Scientist: The target is a TetR family transcriptional regulator from Bacteroidota: MTKKALLMSSQMEYNAKQIQIIEVAERLFSQKGFAGTSVRDIAQEADVNVSMISYYFGSKEKLIEALFQFRMTESSNRLETLMMASELSALQKFNVFIDSVIDRLMGNQCFHNIMMREQLSSERTPVISEYIRGLKMRNVELIARMIREGQDAGDFRKDINVSLVTTTLYGTVNYAIATQDFYRIINGLEQLSDEAFHQHLRTELSQHLKNLFKSTITNEHHVQN

The starting minibinder is: NKKGKKLTKSQRKSLADSILEIEDVIKALNRVDDNSPEIKKAKKRFQREYDELLKIYEEDDKQ

Here is the predicted structure of the unmutated complex.
Amino acid sequence: MTKKALLMSSQMEYNAKQIQIIEVAERLFSQKGFAGTSVRDIAQEADVNVSMISYYFGSKEKLIEALFQFRMTESSNRLETLMMASELSALQKFNVFIDSVIDRLMGNQCFHNIMMREQLSSERTPVISEYIRGLKMRNVELIARMIREGQDAGDFRKDINVSLVTTTLYGTVNYAIATQDFYRIINGLEQLSDEAFHQHLRTELSQHLKNLFKSTITNEHHVQN
Amino acid sequence: NKKGKKLTKSQRKSLADSILEIEDVIKALNRVDDNSPEIKKAKKRFQREYDELLKIYEEDDKQ
Repeated sequence: MTKKALLMSSQMEYNAKQIQIIEVAERLFSQKGFAGTSVRDIAQEADVNVSMISYYFGSKEKLIEALFQFRMTESSNRLETLMMASELSALQKFNVFIDSVIDRLMGNQCFHNIMMREQLSSERTPVISEYIRGLKMRNVELIARMIREGQDAGDFRKDINVSLVTTTLYGTVNYAIATQDFYRIINGLEQLSDEAFHQHLRTELSQHLKNLFKSTITNEHHVQN
Repeated sequence: NKKGKKLTKSQRKSLADSILEIEDVIKALNRVDDNSPEIKKAKKRFQREYDELLKIYEEDDKQ
């Protein structure tokens, strides 16, 4: 209850009924694709009539734009608080950030699915394109700040390509989620519950990425013990 | 604005945003397999800040 109240307060654009419709649309868009989902399908599953969707959003196109706006606002990774943690080294902050990214991307796989398809779509609306671009810019800026902090402290190498660090982090997590069924088969994990499998994948991604970045961004490669 | 008055919608949004940001940081800190004093100190500070802001939020919600 408190968490839902916090989310409602954080999201000022949409009321509870609008959010209900957005969440139903999110599930259906994930399952059937944007083109494969009708406004009637959404109305039926949300237990509203079609006219209510037209009234709140206008069209299916506007509804998916509202979904992006809602998720970008709700899940905005505002780890500014983490950057202010003077107790932590830049590497510690980066490791915390890695886990936050994994948790966020795995925590809403419906929206992740939709996001991945929209990045490949040639028919994205300008609004959706702006949301995706804004998210990517914010992610790069956060990573750049952590890298600069570590460089200033002498902990990180100076020749770091921030764009490729960002690509490696998000690319690895996104691809692992998108192809998790194959990962599950090749590693013989079909008999785990879905919950146990997702916990396994989360742990493996976290360990892999933290080790990878420690070995590639810290001065330990250039300075022998 | 004043003691005993409700926060504005904008103020409630800002407060909720801060609480949710701190919650995300706490979750990430709790997942890190790092028992260093720095991590423990950060966990305590962010938990304290979370509890304090949440209390303010809940008091406003009761009107």

Colleague: All structures and binding effects here are computed rather than measured, and may be mistaken.

Scientist: The first round is Ile39→Met/Leu54→Tyr, in the binder's second helix. Ile39 rests against target Leu88, and Leu54 grazes target Thr2 and Leu6. Keep or toss?

Colleague: Keep; predicted binding improves, so both replacements carry forward. Met39 still meets target Leu88, while Tyr54 hydrogen-bonds to target Thr2 and lies against Leu6. Tyrosine's reach and hydroxyl may help, though either replacement could be responsible.

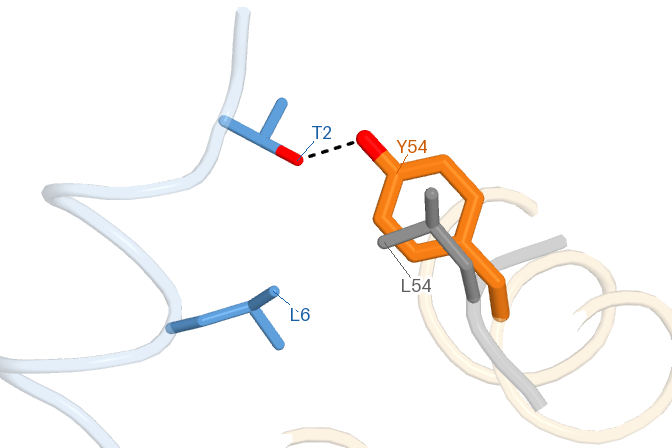
Leu54→Tyr, with the old side chain gray, the new one orange, and target Thr2 and Leu6 blue. The close-ups each come from a single predicted structure, whose polar contacts are dashed; only those that persist from model to model count as bonds in the text.

Scientist: In the binder's first helix, Leu20 touches target Lys3, Leu6 and Leu7. Does it bind better with Leu20→Ile?

Colleague: No, the prediction is about the same, so leucine stays. Of those partners, Ile20 retains only Leu6. Contacts gained elsewhere may compensate.

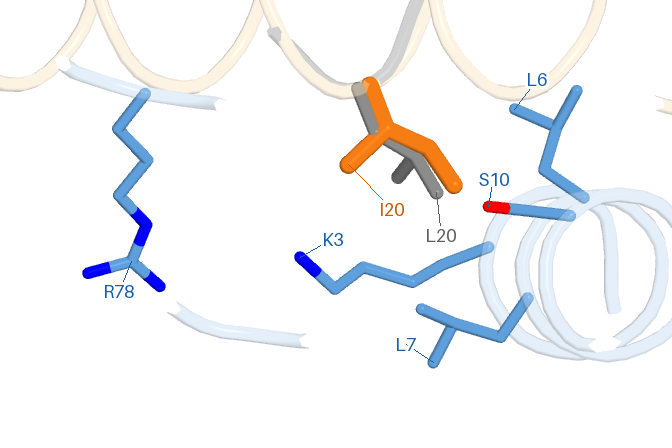
Leu20→Ile with target Lys3, Leu6 and Leu7.

Scientist: Binder Glu21 touches target Arg78, Arg31 forms a salt bridge with target Asp103, and Met39 meets target Leu88. Does Glu21→Tyr/Arg31→Lys/Met39→Phe weaken or strengthen the association?

Colleague: It weakens the modelled association and is dropped. Tyr21 touches target Ser76 and Arg78, Lys31 keeps the bridge, and Phe39 reaches target Leu88, Gln92 and Val96. Binder Asp34 loses its hydrogen bond to that Gln92, perhaps because the ring crowds the binder's connecting loop.

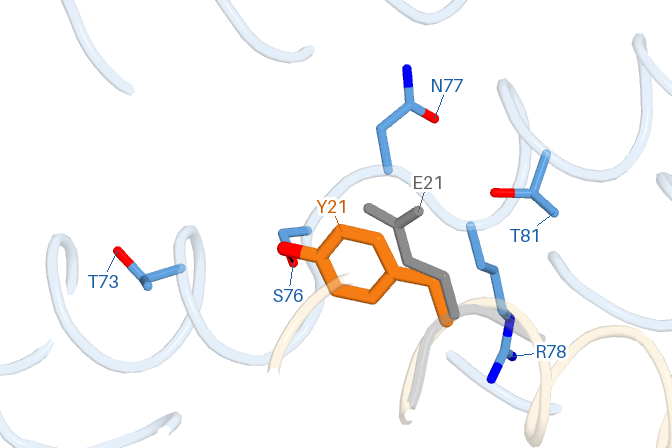
Glu21→Tyr with target Ser76 and Arg78.

Scientist: Is Glu21→Tyr alone, beside target Arg78, expected to increase affinity?

Colleague: No change is expected, and it is not kept. Tyr21 only brushes target Arg78 and Thr81. The previous loss therefore probably involves the other replacements, or the combination.

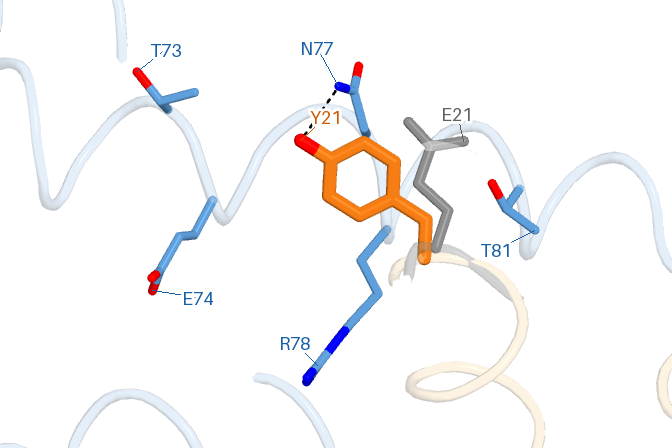
Glu21→Tyr with target Arg78 and Thr81.

Scientist: Binder Lys9, Ile19 and Leu29 touch target Met12, Leu6 and Val96, respectively. Would Lys9→Leu/Ile19→Leu/Leu29→Met hurt how it sticks?

Colleague: No real effect is predicted, so the best design so far stands. Leu9 hardly reaches target Met12, but Leu19 and Met29 keep their partners, suggesting that similarly sized hydrophobic residues fit. Binder Asp24 gains a salt bridge to target Lys3, while Tyr54 loses its contacts.

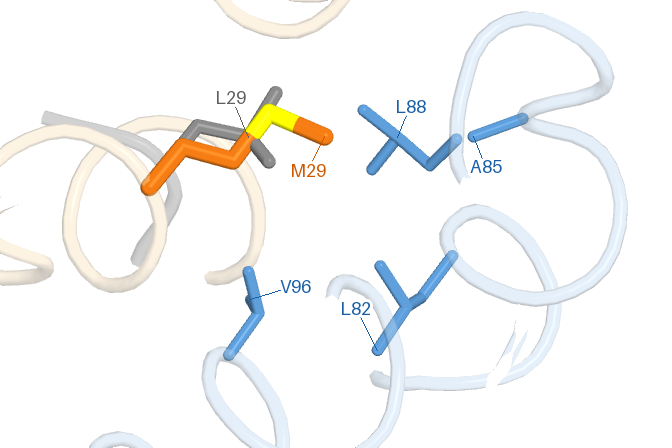
Leu29→Met with target Leu88 and Val96.

Scientist: Next is Leu29→Trp, at that same contact with target Val96. Keep or toss?

Colleague: Toss; predicted binding is far worse. Trp29 touches target Leu88 as well as Val96, but binder Val25 and Val32 lose target Leu79 and Asp99. A spot that accommodates leucine or methionine may be too tight for tryptophan.

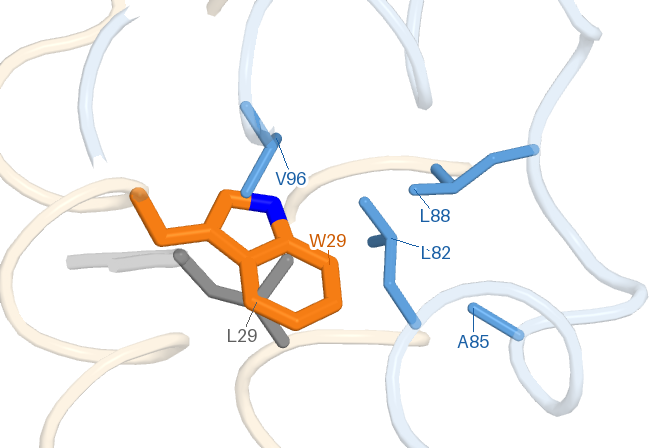
Leu29→Trp with target Leu82, Leu88 and Val96.

Scientist: Binder Ala16 sits against target Leu6, Ser9 and Ser10, and Ala42 against target Glu87 and Leu88. Binder Arg45 bridges to that Glu87 and hydrogen-bonds to target Met84's backbone. Is binding better with Ala16→Trp/Ala42→Asn/Arg45→Val?

Colleague: No, it is predicted to be worse, and the set is dropped. The binder sits differently: Trp16 has no stable contact, Asn42 meets target Asn77 and hydrogen-bonds to Thr81, and Val45 skims target Glu74 and Arg78. Enlarging two snug alanines while removing a charged anchor plausibly disfavors the original placement.

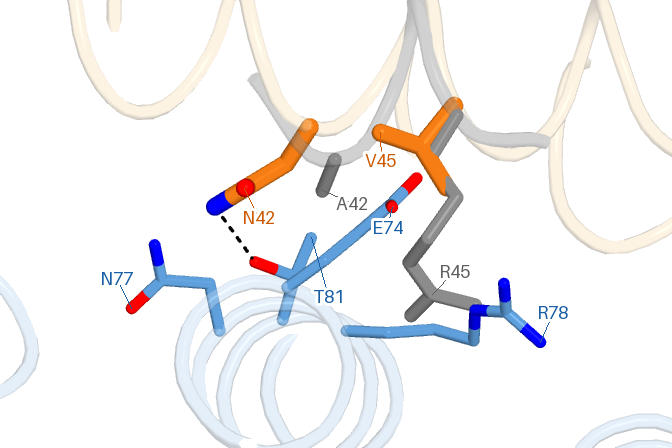
Ala42→Asn/Arg45→Val with target Glu74, Asn77, Arg78 and Thr81, the old binder overlaid on the new pose.

Scientist: Glu21→Arg reverses the charge lying against target Arg78. Does that weaken or strengthen the association?

Colleague: It strengthens the predicted association and carries forward. Arg21 still touches target Arg78, and binder Arg45 settles against target Glu87, while a few other contacts disappear. With two positive side chains now adjacent, the contacts offer no clear explanation.

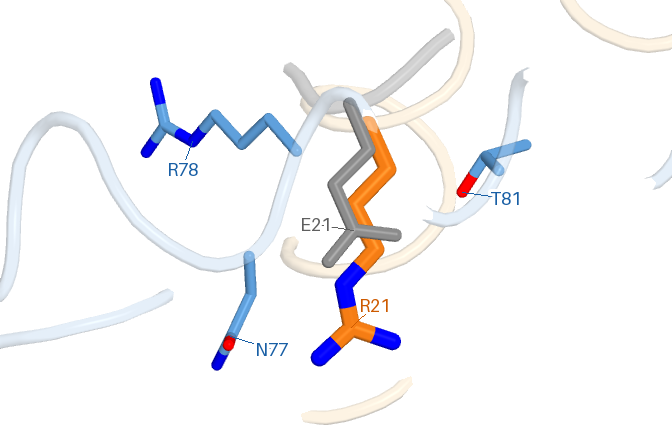
Glu21→Arg with target Asn77, Arg78 and Thr81.

Scientist: Binder Arg31 and Arg45 pair with target Asp103 and Glu87, while Tyr57 touches target Leu6 and hydrogen-bonds to Ser9. Is Arg31→Lys/Arg45→Tyr/Tyr57→Lys expected to increase affinity?

Colleague: No; a large decrease is expected, so it is discarded. Lys31 and Tyr45 merely graze target Asp103 and Met84, and Lys57 keeps only target Leu6. Losing both salt bridges along with hydrogen bonds is a likely cause.

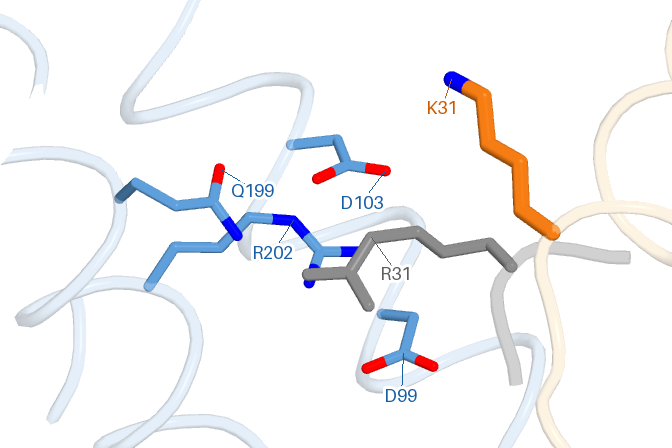
Arg31→Lys with target Asp103 and Arg202.

Scientist: Binder Glu23 bridges to target Lys3, and Arg31 and Tyr57 have those same partners. Would Glu23→Asp/Arg31→Asp/Tyr57→Gln hurt binding?

Colleague: Yes, it's predicted to hurt, and is dropped. Asp23 loses the bridge and brushes target Thr2, while Gln57 meets target Lys4. Asp31 puts a negative charge near target Asp103, probably turning attraction into repulsion.

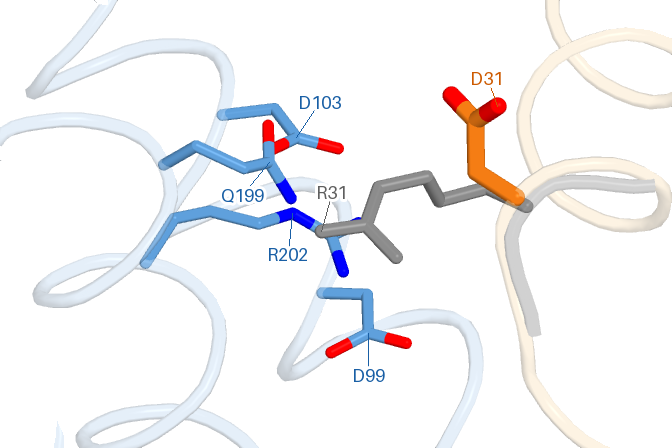
Arg31→Asp with target Asp99 and Asp103.

Scientist: Binder Lys13 touches target Ser10, Ile19 target Leu6, and Val25 target Thr81 and Leu82. Keep or toss Lys13→Gln/Ile19→Leu/Val25→Tyr?

Colleague: Toss; computed binding worsens sharply. Gln13 makes a backbone hydrogen bond to target Gln11, Leu19 moves to target Leu7, and Tyr25 keeps valine's partners. Since Leu19 also appears in a neutral round, tyrosine's bulk is a suspect, though it is not isolated.

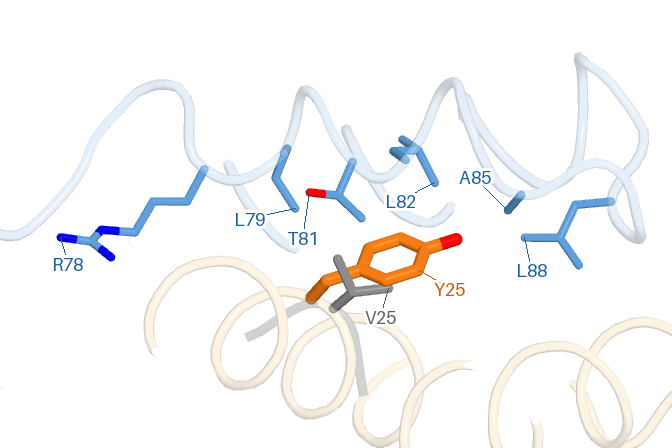
Val25→Tyr with target Thr81 and Leu82.

Scientist: Binder Asp17 and Tyr57 hydrogen-bond to target Ser10 and Ser9, and Leu20 touches target Leu6, Leu7 and Arg78. Does it bind better with Asp17→Pro/Leu20→Trp/Tyr57→Val?

Colleague: No, worse in the prediction, so none is kept. Pro17 and Val57 make no lasting contact, and Trp20 lies against target Leu6 and Ser10. The lost hydrogen bonds may matter, and proline can disrupt a helix.

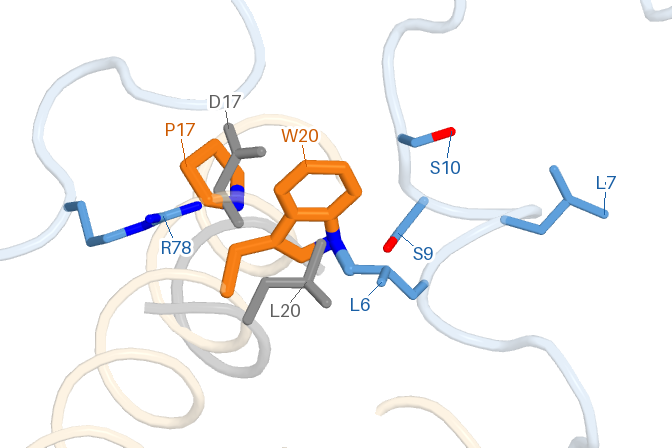
Asp17→Pro/Leu20→Trp with target Leu6, Leu7 and Ser10.

Scientist: Leu20→Ile returns, now alongside Arg21. With Leu20 touching target Leu6, Leu7 and Arg78, does it weaken or strengthen the association?

Colleague: Neither, as modelled, so leucine stays again. Ile20 touches target Gln11 instead. The position seems to tolerate either isomer.

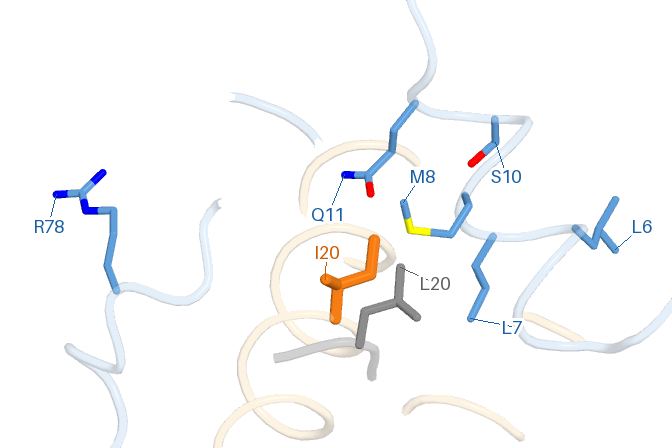
Leu20→Ile with target Leu6, Leu7, Gln11 and Arg78.

Scientist: Binder Asp24 and Arg31 form salt bridges with target Arg78 and Asp103. Is Asp24→Tyr/Arg31→Tyr expected to raise affinity?

Colleague: No change is expected, and the pair is set aside. Tyr24 lies against target Arg78 and Leu79 and hydrogen-bonds to Ser100, while Tyr31 meets target Asp99. These contacts may offset the lost bridges.

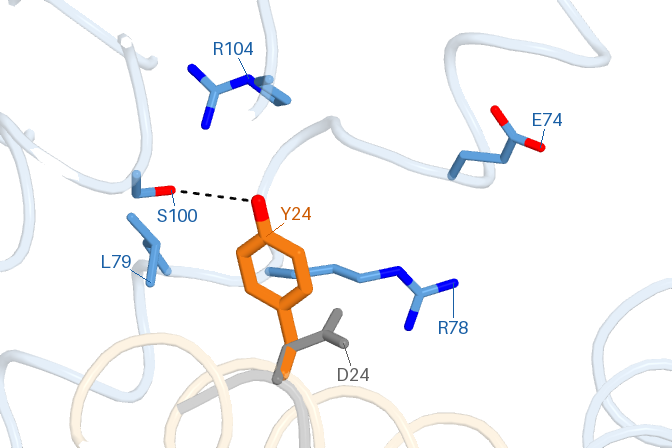
Asp24→Tyr with target Arg78, Leu79 and Ser100.

Scientist: Binder Lys27 and Glu52 have no stable partners, and Val32, in the loop, touches target Val96 and Asp99. Would Lys27→Glu/Val32→Ser/Glu52→Arg hurt?

Colleague: No, it's actually predicted to help, and this becomes the best design so far. Glu27 forms a salt bridge with target Lys4, Ser32 only skims valine's former partners, and Arg52 finds none. Binder Ile19 and Leu20 gain target Leu7 and Met8. An acid plausibly suits the target's lysine-bearing N-terminus, but no single replacement can take the credit.

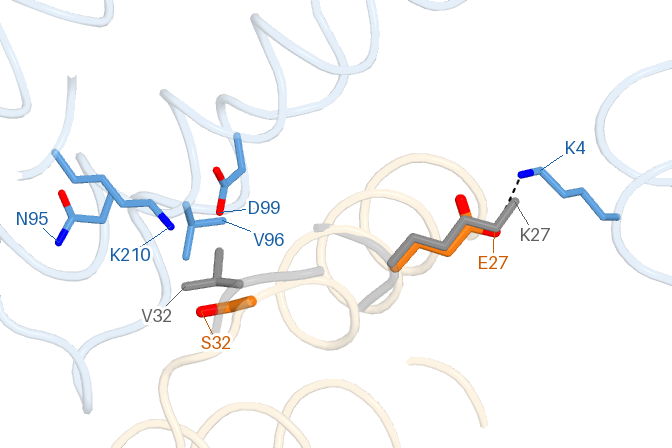
Lys27→Glu/Val32→Ser with target Lys4, Val96 and Asp99.

Scientist: Binder Glu23 now touches target Lys4, Ser36 hydrogen-bonds to target Gln92, and Tyr50 grazes target Lys3 and Leu7. Glu23→Trp/Ser36→Asn/Tyr50→Ile: keep or toss?

Colleague: Toss; predicted binding worsens. Trp23 still meets target Lys4, but Asn36 hardly reaches target Gln92 and Ile50 has no stable partner. Binder Asp33 and Asp34 also lose their bonds to target Lys210 and Gln92, so a disturbed loop may contribute.

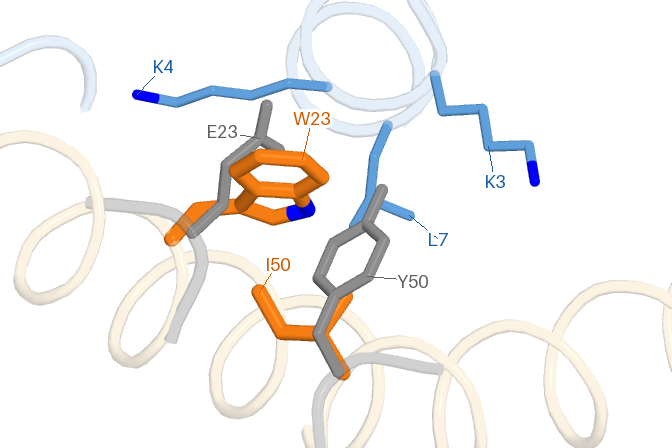
Glu23→Trp/Tyr50→Ile with target Lys3, Lys4 and Leu7.

Scientist: Binder Lys13 has a backbone hydrogen bond to target Gln11, Arg21 brushes target Arg78 and Thr81, and Glu23 meets target Lys4. Does Lys13→Asn/Arg21→Glu/Glu23→Gln weaken or strengthen the association?

Colleague: It weakens the predicted association and is dropped. Asn13 and Gln23 keep those contacts, Glu21 rests against target Arg78, and binder Phe46 loses target Met84. Undoing the favorable Arg21 and removing an acid near the target's lysines may both cost something.

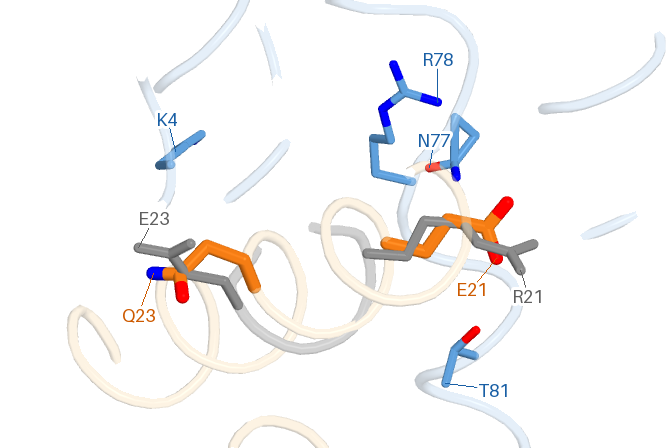
Arg21→Glu/Glu23→Gln with target Lys4 and Arg78.

Scientist: Which design is best overall?

Colleague: The one carrying Glu21→Arg/Lys27→Glu/Val32→Ser/Ile39→Met/Glu52→Arg/Leu54→Tyr. It is predicted to bind far better than the start, with a confidently modelled interface: NKKGKKLTKSQRKSLADSILRIEDVIEALNRSDDNSPEMKKAKKRFQREYDRLYKIYEEDDKQ

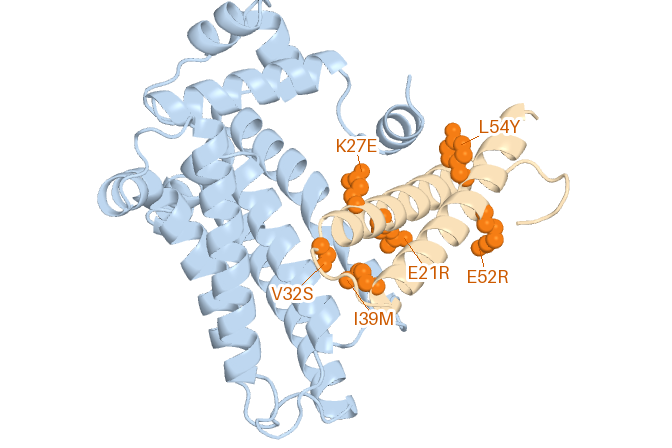
The final complex, with the target pale blue, the binder pale orange, and side chains that differ from the start as orange spheres.

Scientist: So what does this target want from a binder?

Colleague: The predictions favor moderately sized hydrophobic side chains along the binder's first helix: positions 19 and 20 against target Leu7 and Met8, 25 against target Thr81 and Leu82, and 29 against target Val96. On the second helix, Met39 and a small Ala42 cover target Leu88, Phe46 meets target Met84 and Ala85, and Tyr54 and Tyr57 lie against target Leu7.

Around these, they favor complementary charges: binder Glu27, Arg31, Asp33 and Arg45 opposite target Lys4, Asp103, Lys210 and Glu87, respectively. The loop's Asp34 and Ser36 hydrogen-bond to target Gln92, and arginine is preferred at binder position 21 for unclear reasons.

The clearest thing to avoid is tryptophan at 29. Combined replacements also argue, less directly, against bulky rings at 16, 25 and 39, proline at 17, an acid at 31, and giving up Arg45 or Tyr57.